The binder covers a largely helical patch on a DUF1937 domain-containing protein from unclassified Lentisphaerota. Methionine and leucine side chains lie exposed there, with an acidic loop on one side and an arginine and glutamates on the other. The binder is an antibody Fv. Every structure and binding effect described here is predicted by computation, not measured.

Target: MIYLASPYSDPDLMVRQQRFLMVCREAANLMRQGEMVYSPIAHGHCISRCGLPFDADYWDAHSRLMLARCESLAVVRLPGWETSVGVQREIEMAKTMGIPIRHVAPRENAPAGAEA

Starting design: VH: EVQLQESGPSLVKPSQTLSLTCSVTGDSSEYNPRSWIRKFPGNKLEYMGYIFFEDDTYYHPSLKSRISITRDTSKNQHYLQLSSVTTEDTATYYCANLTGNYWGEGTLVTVSA VL: DIVLTQSPATLSVTPGDSVSLSCRASQSVSESLHWYQQKSHESPRLLIKYAKELYSGIPSRFSGSGSGTDFTLSINSVETEDFGMYFCQQSSEDNITFGGGTKLEIK

Folding the sequences together gives this model.
């Protein structure tokens, strides 16, 4: 299982909604390629709208538990990834756990049939 | 060097539908929201709405019965339709990409009999 | 709708003066308040995002402060190119609204 790290936290709900939609598309692109993907944002966005905090401090224990069950951390380079506190936390968790880290470029409109 | 340019008629009659096109160059990403804003006589700005990918839209509540924002990703364009216009819809209409501080030049639309 | 009230409506100053422009929200917008400048015959230009983050390429004489309901845009030593309209905008909830604007003009 791949843990897909992406930026999320912002005071604006519209920004959080946009970030949720972006990572869902990128997760789907990876899954079309046969990857097994866990996105903490795809999981937590709608749940947090049921009256839970959306910030990384609140979700830290949940993220740590799920990352420990993943084989690798993939950081998708969506807008804001360089300065995301949540992404940096997940990178540090993965380093502490000895979990391999890689970066992936966003594919956006990559063809579903892009096999050779 | 992102550029946005509005186009469409400058004169619309009351009760008709106002239709505008925004053409974007230098940025083809669907991850940048596409919006419409208007400026009334007297320098009042109104955020009309935006469209994101998967047809995720936001419309200002006062407009939601009359507004439609759509897009064509193959042309890198997005569109404003505002139905049942009155003289109070006379304004300069801007398209924008709020994530990058890019605005079109604006186009004045006059609603007059 | 969250109403943003900008004051003063007009501010007349001499180049070199330091000024502050006020924006007050009818309810808390946290830090989701942004400042724009619009000069005559130009499109709006983003100056400050999220109350106090100076946008790239904006001169350091511009600064923003505040949180919740009371926000300030400050210009340290106004230059002749700074005259024009200034708008605040909020994006804290499901809607987006602008303030009525402050006109900065030469005395």
């Amino acid at each position: 299982m791949i843990y897909l790290a992406s930026p999320y936290s912002d005071p604006d709900l519209m920004v959080r909604q946009q970030r949720f939609l972006m990572v869902c598309r990128e997760a789907a692109n990876l899954m079309r390629q046969g990857e097994m993907v866990y996105s903490p944002i795809a999981h937590g966005h709608c749940i947090s709208r049921c009256g839970l905090p959306f910030d990384a401090d609140y979700w830290d224990a949940h993220s740590r538990l799920m990352l420990a069950r993943c084989e690798s951390l993939a950081v998708v380079r969506l807008p804001g990834w360089e300065t995301s506190v949540g992404v940096q936390r997940e990178i540090e968790m993965a380093k502490t756990m000895g979990i391999p880290i890689r970066h992936v470029a966003p594919r956006e409109n990559a063809p579903a049939g892009a096999e050779a | 060097e992102v550029q946005l340019q509005e186009s469409g008629p400058s004169l619309v009659k009351p009760s008709q539908t106002l239709s505008l096109t925004c053409s974007v160059t230098g940025d083809s990403s669907e991850y940048n929201p596409r919006s419409w804003i208007r400026k009334f006589p007297g320098n009042k700005l109104e955020y009309m709405g935006y469209i994101f990918f998967e047809d995720d839209t936001y419309y200002h509540p006062s407009l939601k019965s009359r507004i439609s924002i759509t897009r064509d990703t193959s042309k890198n364009q997005h569109y404003l339709q505002l139905s049942s216009v009155t003289t109070e819809d006379t304004a300069t209409y801007y398209c924008a990409n709020l994530t990058g501080n890019y605005w079109g030049e604006g186009t004045l639309v006059t609603v007059s009999a | 709708d969250i109403v943003l009230t900008q004051s003063p409506a007009t501010l007349s100053v001499t180049p070199g003066d330091s000024v502050s422009l006020s924006c007050r929200a009818s309810q808390s917008v946290s830090e989701s308040l942004h400042w724009y400048q619009q000069k005559s015959h130009e499109s709006p230009r983003l100056l400050i995002k999220y109350a106090k983050e100076l946008y790239s390429g904006i001169p350091s004489r511009f600064s923003g402060s505040g949180s919740g309901t009371d926000f300030t845009l400050s210009i340290n030593s106004v230059e002749t190119e700074d005259f024009g309209m200034y708008f605040c905008q909020q994006s804290s909830e499901d809607n987006i609204t602008f303030g009525g604007g402050t006109k900065l003009e030469i005395k």

Numbering runs sequentially along each chain and follows no antibody scheme. Binder residues are marked heavy or light, and all others belong to the target. Each candidate is made from the baseline, the best design so far, and compared with it.

The first candidate has glycine in place of heavy Ser29, which hydrogen-bonds to Glu108. Its predicted grip on the target is far looser, and no reliable pose emerges. Losing the hydroxyl may matter, as may the flexibility glycine brings to CDR-H1.

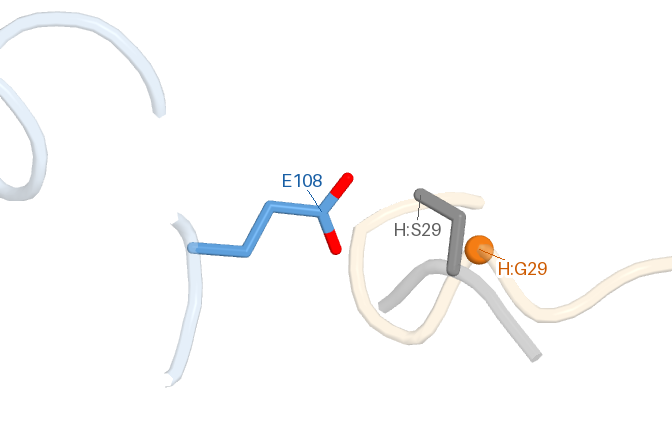
Glycine in place of heavy Ser29, laid onto the baseline pose near Glu108, with the old side chain gray, the new residue orange and the target blue. Here and below, any dashes link polar atoms that lie close in one sampled model; a bond that most other predictions lack is treated as absent in the text.

Next comes aspartate in place of light Ser91, a hydrogen-bond partner of Asp12. The computed effect is strongly unfavorable for binding. The model cannot place this variant with confidence, plausibly because one carboxylate now faces another.

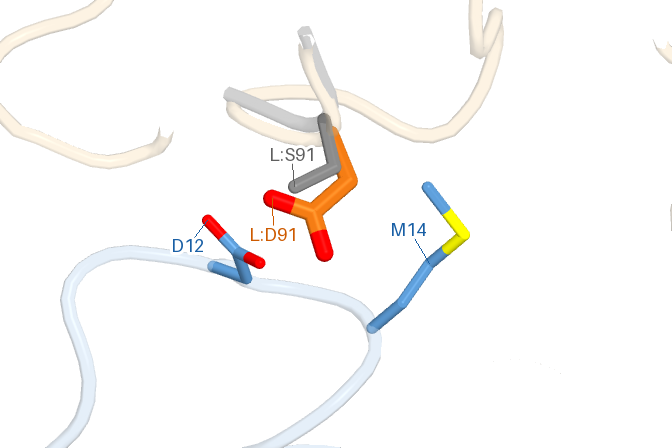
Aspartate in place of light Ser91, laid onto the baseline pose near Asp12 and Met14.

Another candidate has tyrosine in place of light His34, which only grazes Asp12. The edit is a predicted improvement for binding and joins the baseline. The tyrosine also just grazes Asp12, while light Glu93 settles against Leu13 and light Ser91 loses its hydrogen bond. These contacts do not explain the gain.

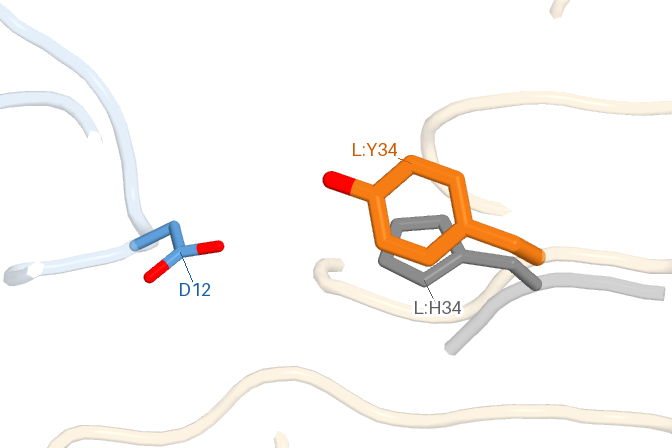
Tyrosine in place of light His34, with Asp12.

Aspartate in place of light Ser30 alters a residue that brushes Pro11. The model's verdict is essentially unchanged binding, so the baseline stays. The aspartate makes no lasting contact, which probably explains why its charge is tolerated. Light Ser91 regains its bond to Asp12, and light Glu93 leaves Leu13.

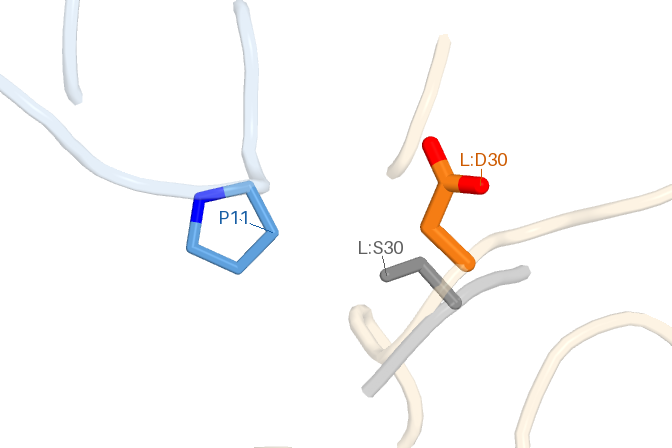
Aspartate in place of light Ser30, with Pro11.

Alanine in place of heavy Glu54 takes away a residue that forms a salt bridge with Arg25. Our model suggests that this hardly affects recognition of the target, and the edit is not kept. The alanine merely skims Leu21. The bridge seems dispensable, perhaps because heavy Glu30 can also pair with Arg25.

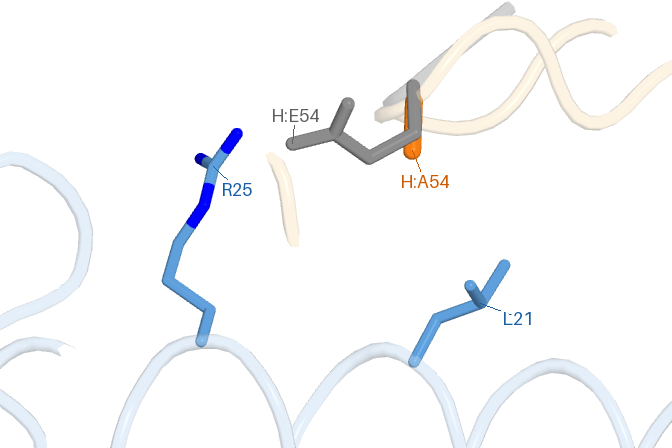
Alanine in place of heavy Glu54, with Leu21 and Arg25.

The next edit is leucine in place of heavy Phe53, which rests on Leu21, Met22 and Arg25. Predicted affinity goes up, and this candidate becomes the baseline. Leucine covers the same residues and light Ser91 bonds to Asp12 again, although heavy Arg71 now sits near the like-charged Arg25. An aliphatic side chain may fit this stretch of helix more easily than a flat ring.

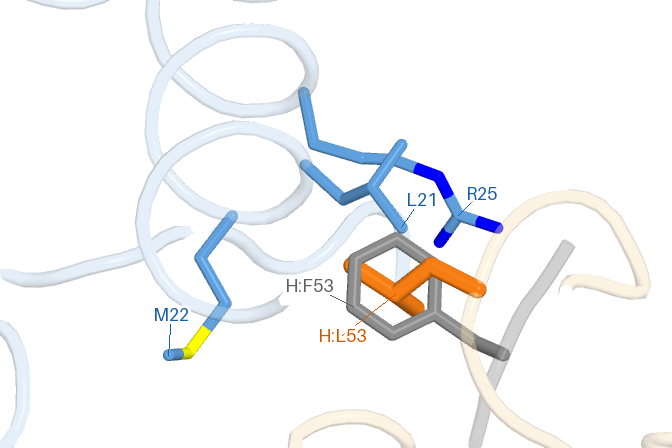
Leucine in place of heavy Phe53, with Leu21, Met22 and Arg25.

One candidate combines aspartate in place of heavy Tyr50, tyrosine in place of heavy Glu54 and tyrosine in place of light Ser32. The old residues respectively lie against Met14, pair with Arg25, and graze Pro11 and Asp12. The modelled grip is much looser, with no dependable pose. A charge beside the hydrophobic Met14 could be costly, as could crowding from the new rings, but the edits cannot be separated.

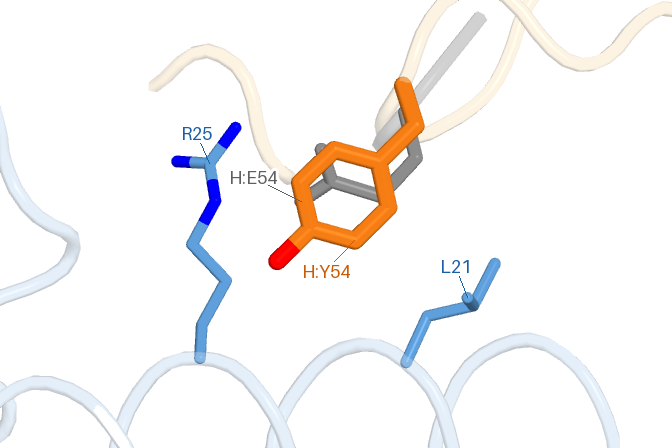
Tyrosine in place of heavy Glu54, laid onto the baseline pose near Leu21 and Arg25.

Another brings proline in place of heavy Phe52, glycine in place of light Ser32 and aspartate in place of light Glu93. The phenylalanine covers Gln18, Leu21 and Met22, while the other two make glancing contact, the serine with Pro11 and Asp12 and the glutamate with Leu13. The predicted effect is very unfavorable for binding. The pose shifts, proline packs only against Gln17, and CDR-H1 loses hydrogen bonds to Glu26 and Glu108. The missing ring is a likely contributor, though it is not tested alone.

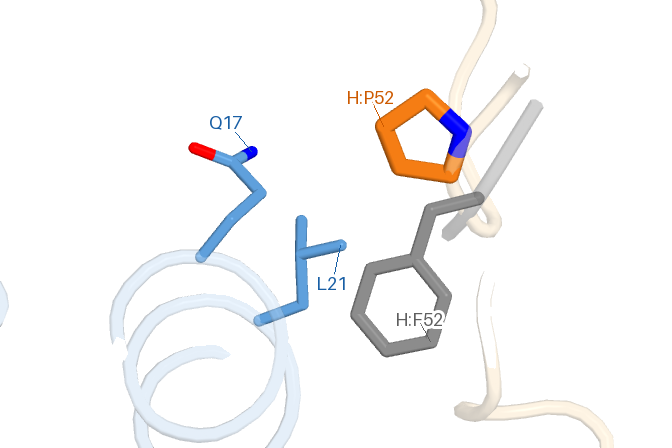
Proline in place of heavy Phe52, with Gln17 and Leu21 and the old binder laid onto the new pose.

Phenylalanine in place of light Ser30 returns to the position that brushes Pro11. In the model, this is a major setback for binding. The ring gains no real contact, and the binder moves, with heavy Tyr31 giving up its bond to Glu26 and its hold on Leu78. Since aspartate is tolerated here, bulk may be the problem.

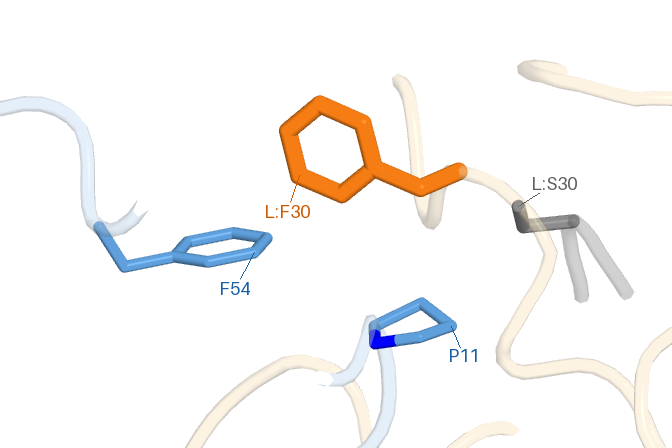
Phenylalanine in place of light Ser30, with the target's Pro11 and Phe54.

The following candidate has valine in place of heavy Leu53, serine in place of heavy Asp56 and glycine in place of light Ser92. The leucine spans Leu21, Met22 and Arg25, the aspartate leans on Leu21, and the old serine skims Asp12. The computed verdict is sharply reduced binding. Valine no longer reaches Met22, the new serine scarcely meets Leu21, and glycine grazes Leu13 and Met14. Hydrogen bonds to Glu108 also go. Together, the shorter side chains probably leave the helix poorly covered.

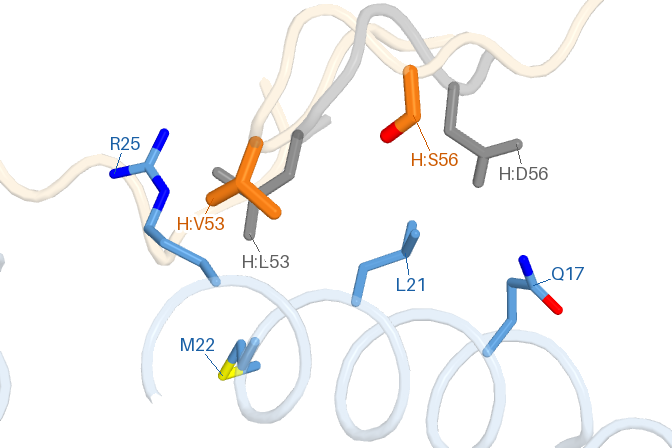
Valine in place of heavy Leu53 and serine in place of heavy Asp56, with Gln17, Leu21, Met22 and Arg25.

Serine in place of heavy Asp56 appears again, now with leucine in place of heavy Tyr50 and asparagine in place of heavy Leu53. The old residues cover Met14 and the Leu21, Met22 and Arg25 patch. Our model suggests that the set hinders recognition of the target. In a shifted pose, leucine keeps Met14 and serine bonds to Gln17, but asparagine only brushes Leu21. A polar amide may suit this greasy patch poorly, though the other edits could share the blame.

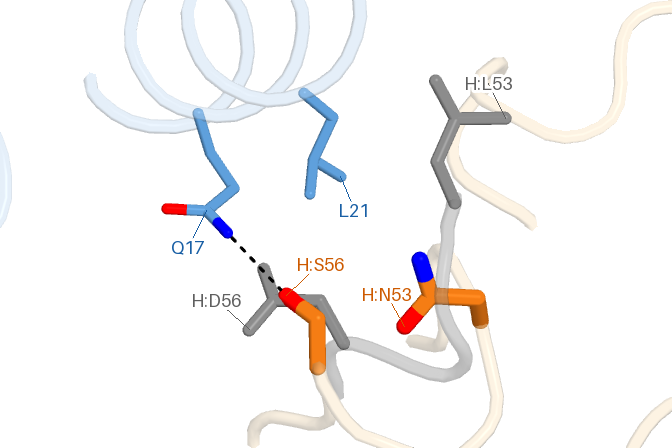
Asparagine in place of heavy Leu53 and serine in place of heavy Asp56, with Gln17 and Leu21 and the old binder laid onto the new pose.

Next are tyrosine in place of heavy Ser29, glutamine in place of heavy Tyr31 and histidine in place of light Ser91. The serines bond to Glu108 and Asp12 respectively. Heavy Tyr31 bonds to Glu26 and the Met22 backbone, and nestles among those residues, Arg25, Leu78 and Glu108. Predicted affinity goes down steeply, and no pose is trustworthy. Losing so well-embedded a ring could explain this, but so could replacing either serine.

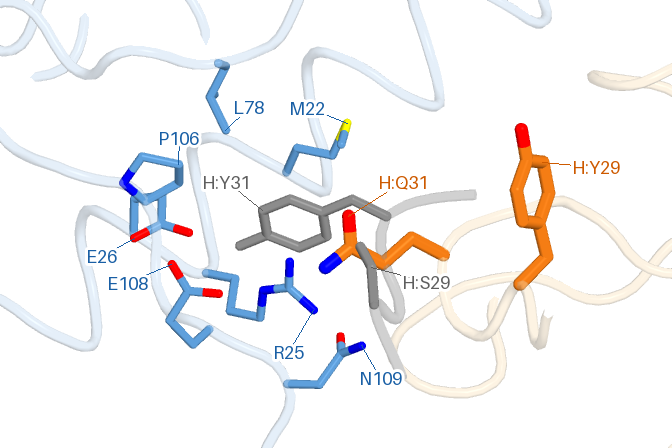
Glutamine in place of heavy Tyr31 and tyrosine in place of heavy Ser29, with target residues including Met22, Arg25, Glu26, Leu78 and Glu108.

Alanine in place of light Ser92 changes a residue in faint contact with Asp12. The variant's predicted grip is looser. Alanine grazes Pro11 and Leu13, and neighboring light Ser91 now rests on Asp12 without bonding to it. The hydroxyl may help position CDR-L3.

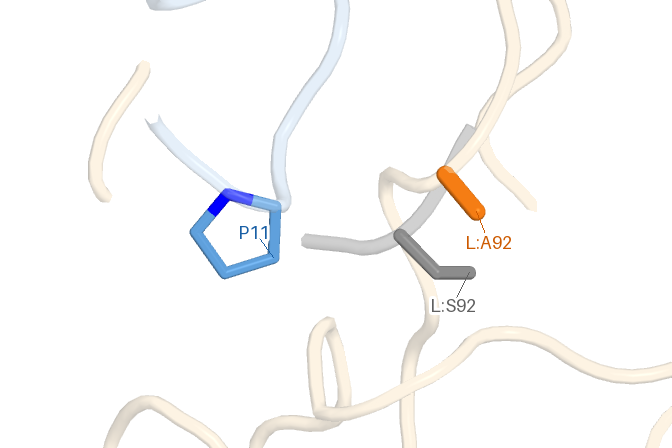
Alanine in place of light Ser92, with Pro11.

Another candidate has threonine in place of heavy Asp56, which leans on Leu21. The modelled effect is unfavorable for binding. Threonine keeps that contact and heavy Phe52 gains Met14 and Gln17, but CDR-H1 loses hydrogen bonds to Glu26 and Glu108. The branched side chain may nudge the loops, though the cause is unclear.

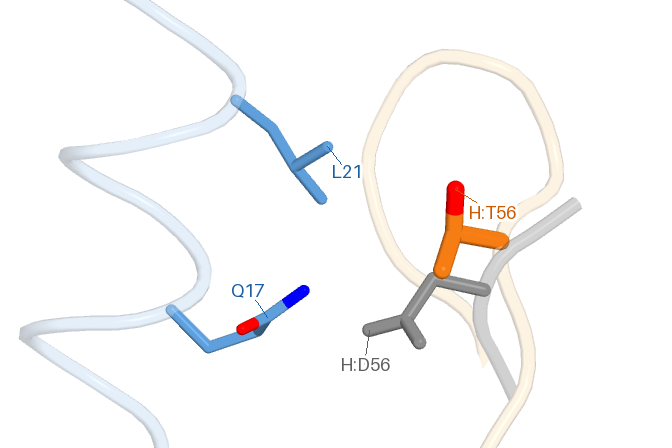
Threonine in place of heavy Asp56, with Gln17 and Leu21.

The next set is leucine in place of heavy Pro33, isoleucine in place of heavy Tyr50 and arginine in place of heavy Tyr58. The proline sits on Gln18 and both tyrosines on Met14. Together the edits are a predicted improvement for binding, and all three enter the baseline. The pose shifts, with leucine touching Met14 and Gln18, and isoleucine and heavy Phe52 also meeting Met14. Heavy Tyr31 gains Pro79 and a backbone bond to Gln18. Closer hydrophobic packing around Met14 may outweigh both the arginine's nearness to Arg49 and the loss, once again, of CDR-H1 bonds to Glu26 and Glu108. No single edit can be credited.

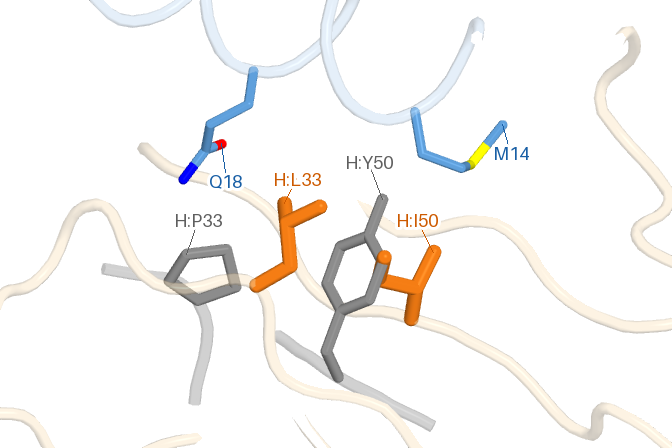
Leucine in place of heavy Pro33 and isoleucine in place of heavy Tyr50, with Met14 and Gln18.

Isoleucine in place of heavy Leu53 alters a residue that now covers Gln18, Leu21, Met22 and Arg25 and bonds to Gln18 through its backbone. The predicted verdict is practically unchanged binding, and leucine stays. Isoleucine keeps all these contacts, suggesting that size and hydrophobicity matter more here than branching.

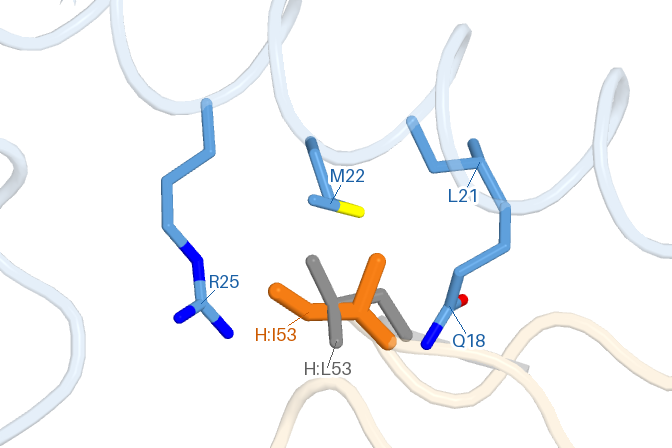
Isoleucine in place of heavy Leu53, with Gln18, Leu21, Met22 and Arg25.

A further candidate has tryptophan in place of heavy Leu33, tyrosine in place of heavy Phe52 and alanine in place of heavy Glu54. The leucine touches Met14 and Gln18, the phenylalanine covers those plus Gln17 and Leu21, and the glutamate pairs with Arg25. Our model suggests that this severely hinders recognition of the target. Tryptophan trades Met14 for Val15, tyrosine keeps the ring's contacts, and alanine makes no stable contact. The light chain also loses contacts with Pro11 and Asp12. Since the alanine edit is neutral on an earlier baseline, crowding by the larger residues is the likelier cause.

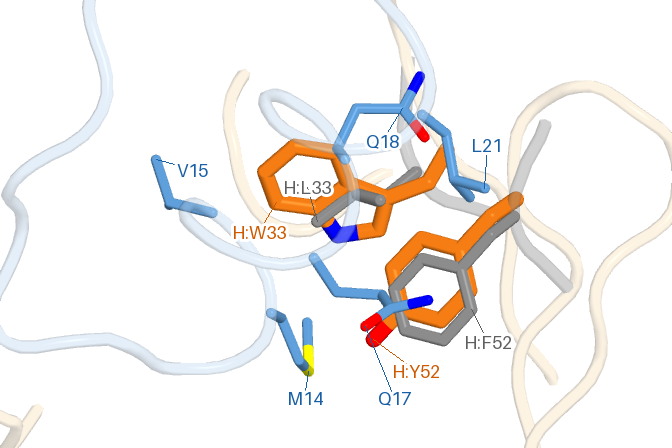
Tyrosine in place of heavy Phe52 and tryptophan in place of heavy Leu33, with Met14, Val15, Gln17, Gln18 and Leu21.

The best design overall carries light Tyr34 and heavy Leu33, Ile50, Leu53 and Arg58. It is predicted to bind far better than the starting design, and its interface is modelled with confidence.

Final design: VH: EVQLQESGPSLVKPSQTLSLTCSVTGDSSEYNLRSWIRKFPGNKLEYMGIIFLEDDTRYHPSLKSRISITRDTSKNQHYLQLSSVTTEDTATYYCANLTGNYWGEGTLVTVSA VL: DIVLTQSPATLSVTPGDSVSLSCRASQSVSESLYWYQQKSHESPRLLIKYAKELYSGIPSRFSGSGSGTDFTLSINSVETEDFGMYFCQQSSEDNITFGGGTKLEIK

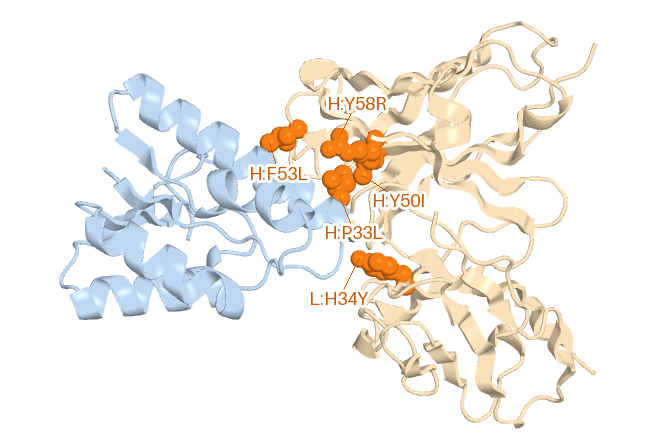
The whole final complex, with the target pale blue, the binder pale orange and the side chains that differ from the start as orange spheres.

The predictions favor close hydrophobic cover of the target's helix. Heavy Leu33, Ile50 and Phe52 join light Ile96 around Met14, while leucine or isoleucine at heavy position 53 spans Gln18, Leu21, Met22 and Arg25. The ring of heavy Tyr31 reaches from Met22 to Leu78, Pro79 and Glu108.

At the acidic loop, the model favors uncharged hydrogen-bonding groups, with light Tyr50 at Asp10, light Tyr34 at Asp12 and light Ser32 at the Pro11 backbone. It also prefers serine at heavy position 29 and light positions 91 and 92, and aspartate at heavy position 56. Heavy Glu30 and Glu54 pair with Arg25, and light Asp94 with Arg49, though the heavy Glu54 bridge appears optional where it is tested alone.

The predictions argue against a negative charge facing Asp12 and a bulky ring at light position 30. Less certainly, because the evidence comes from combined edits, they disfavor a short or polar residue at heavy position 53, removal of the rings at heavy positions 31 and 52, and charged or oversized side chains around Met14.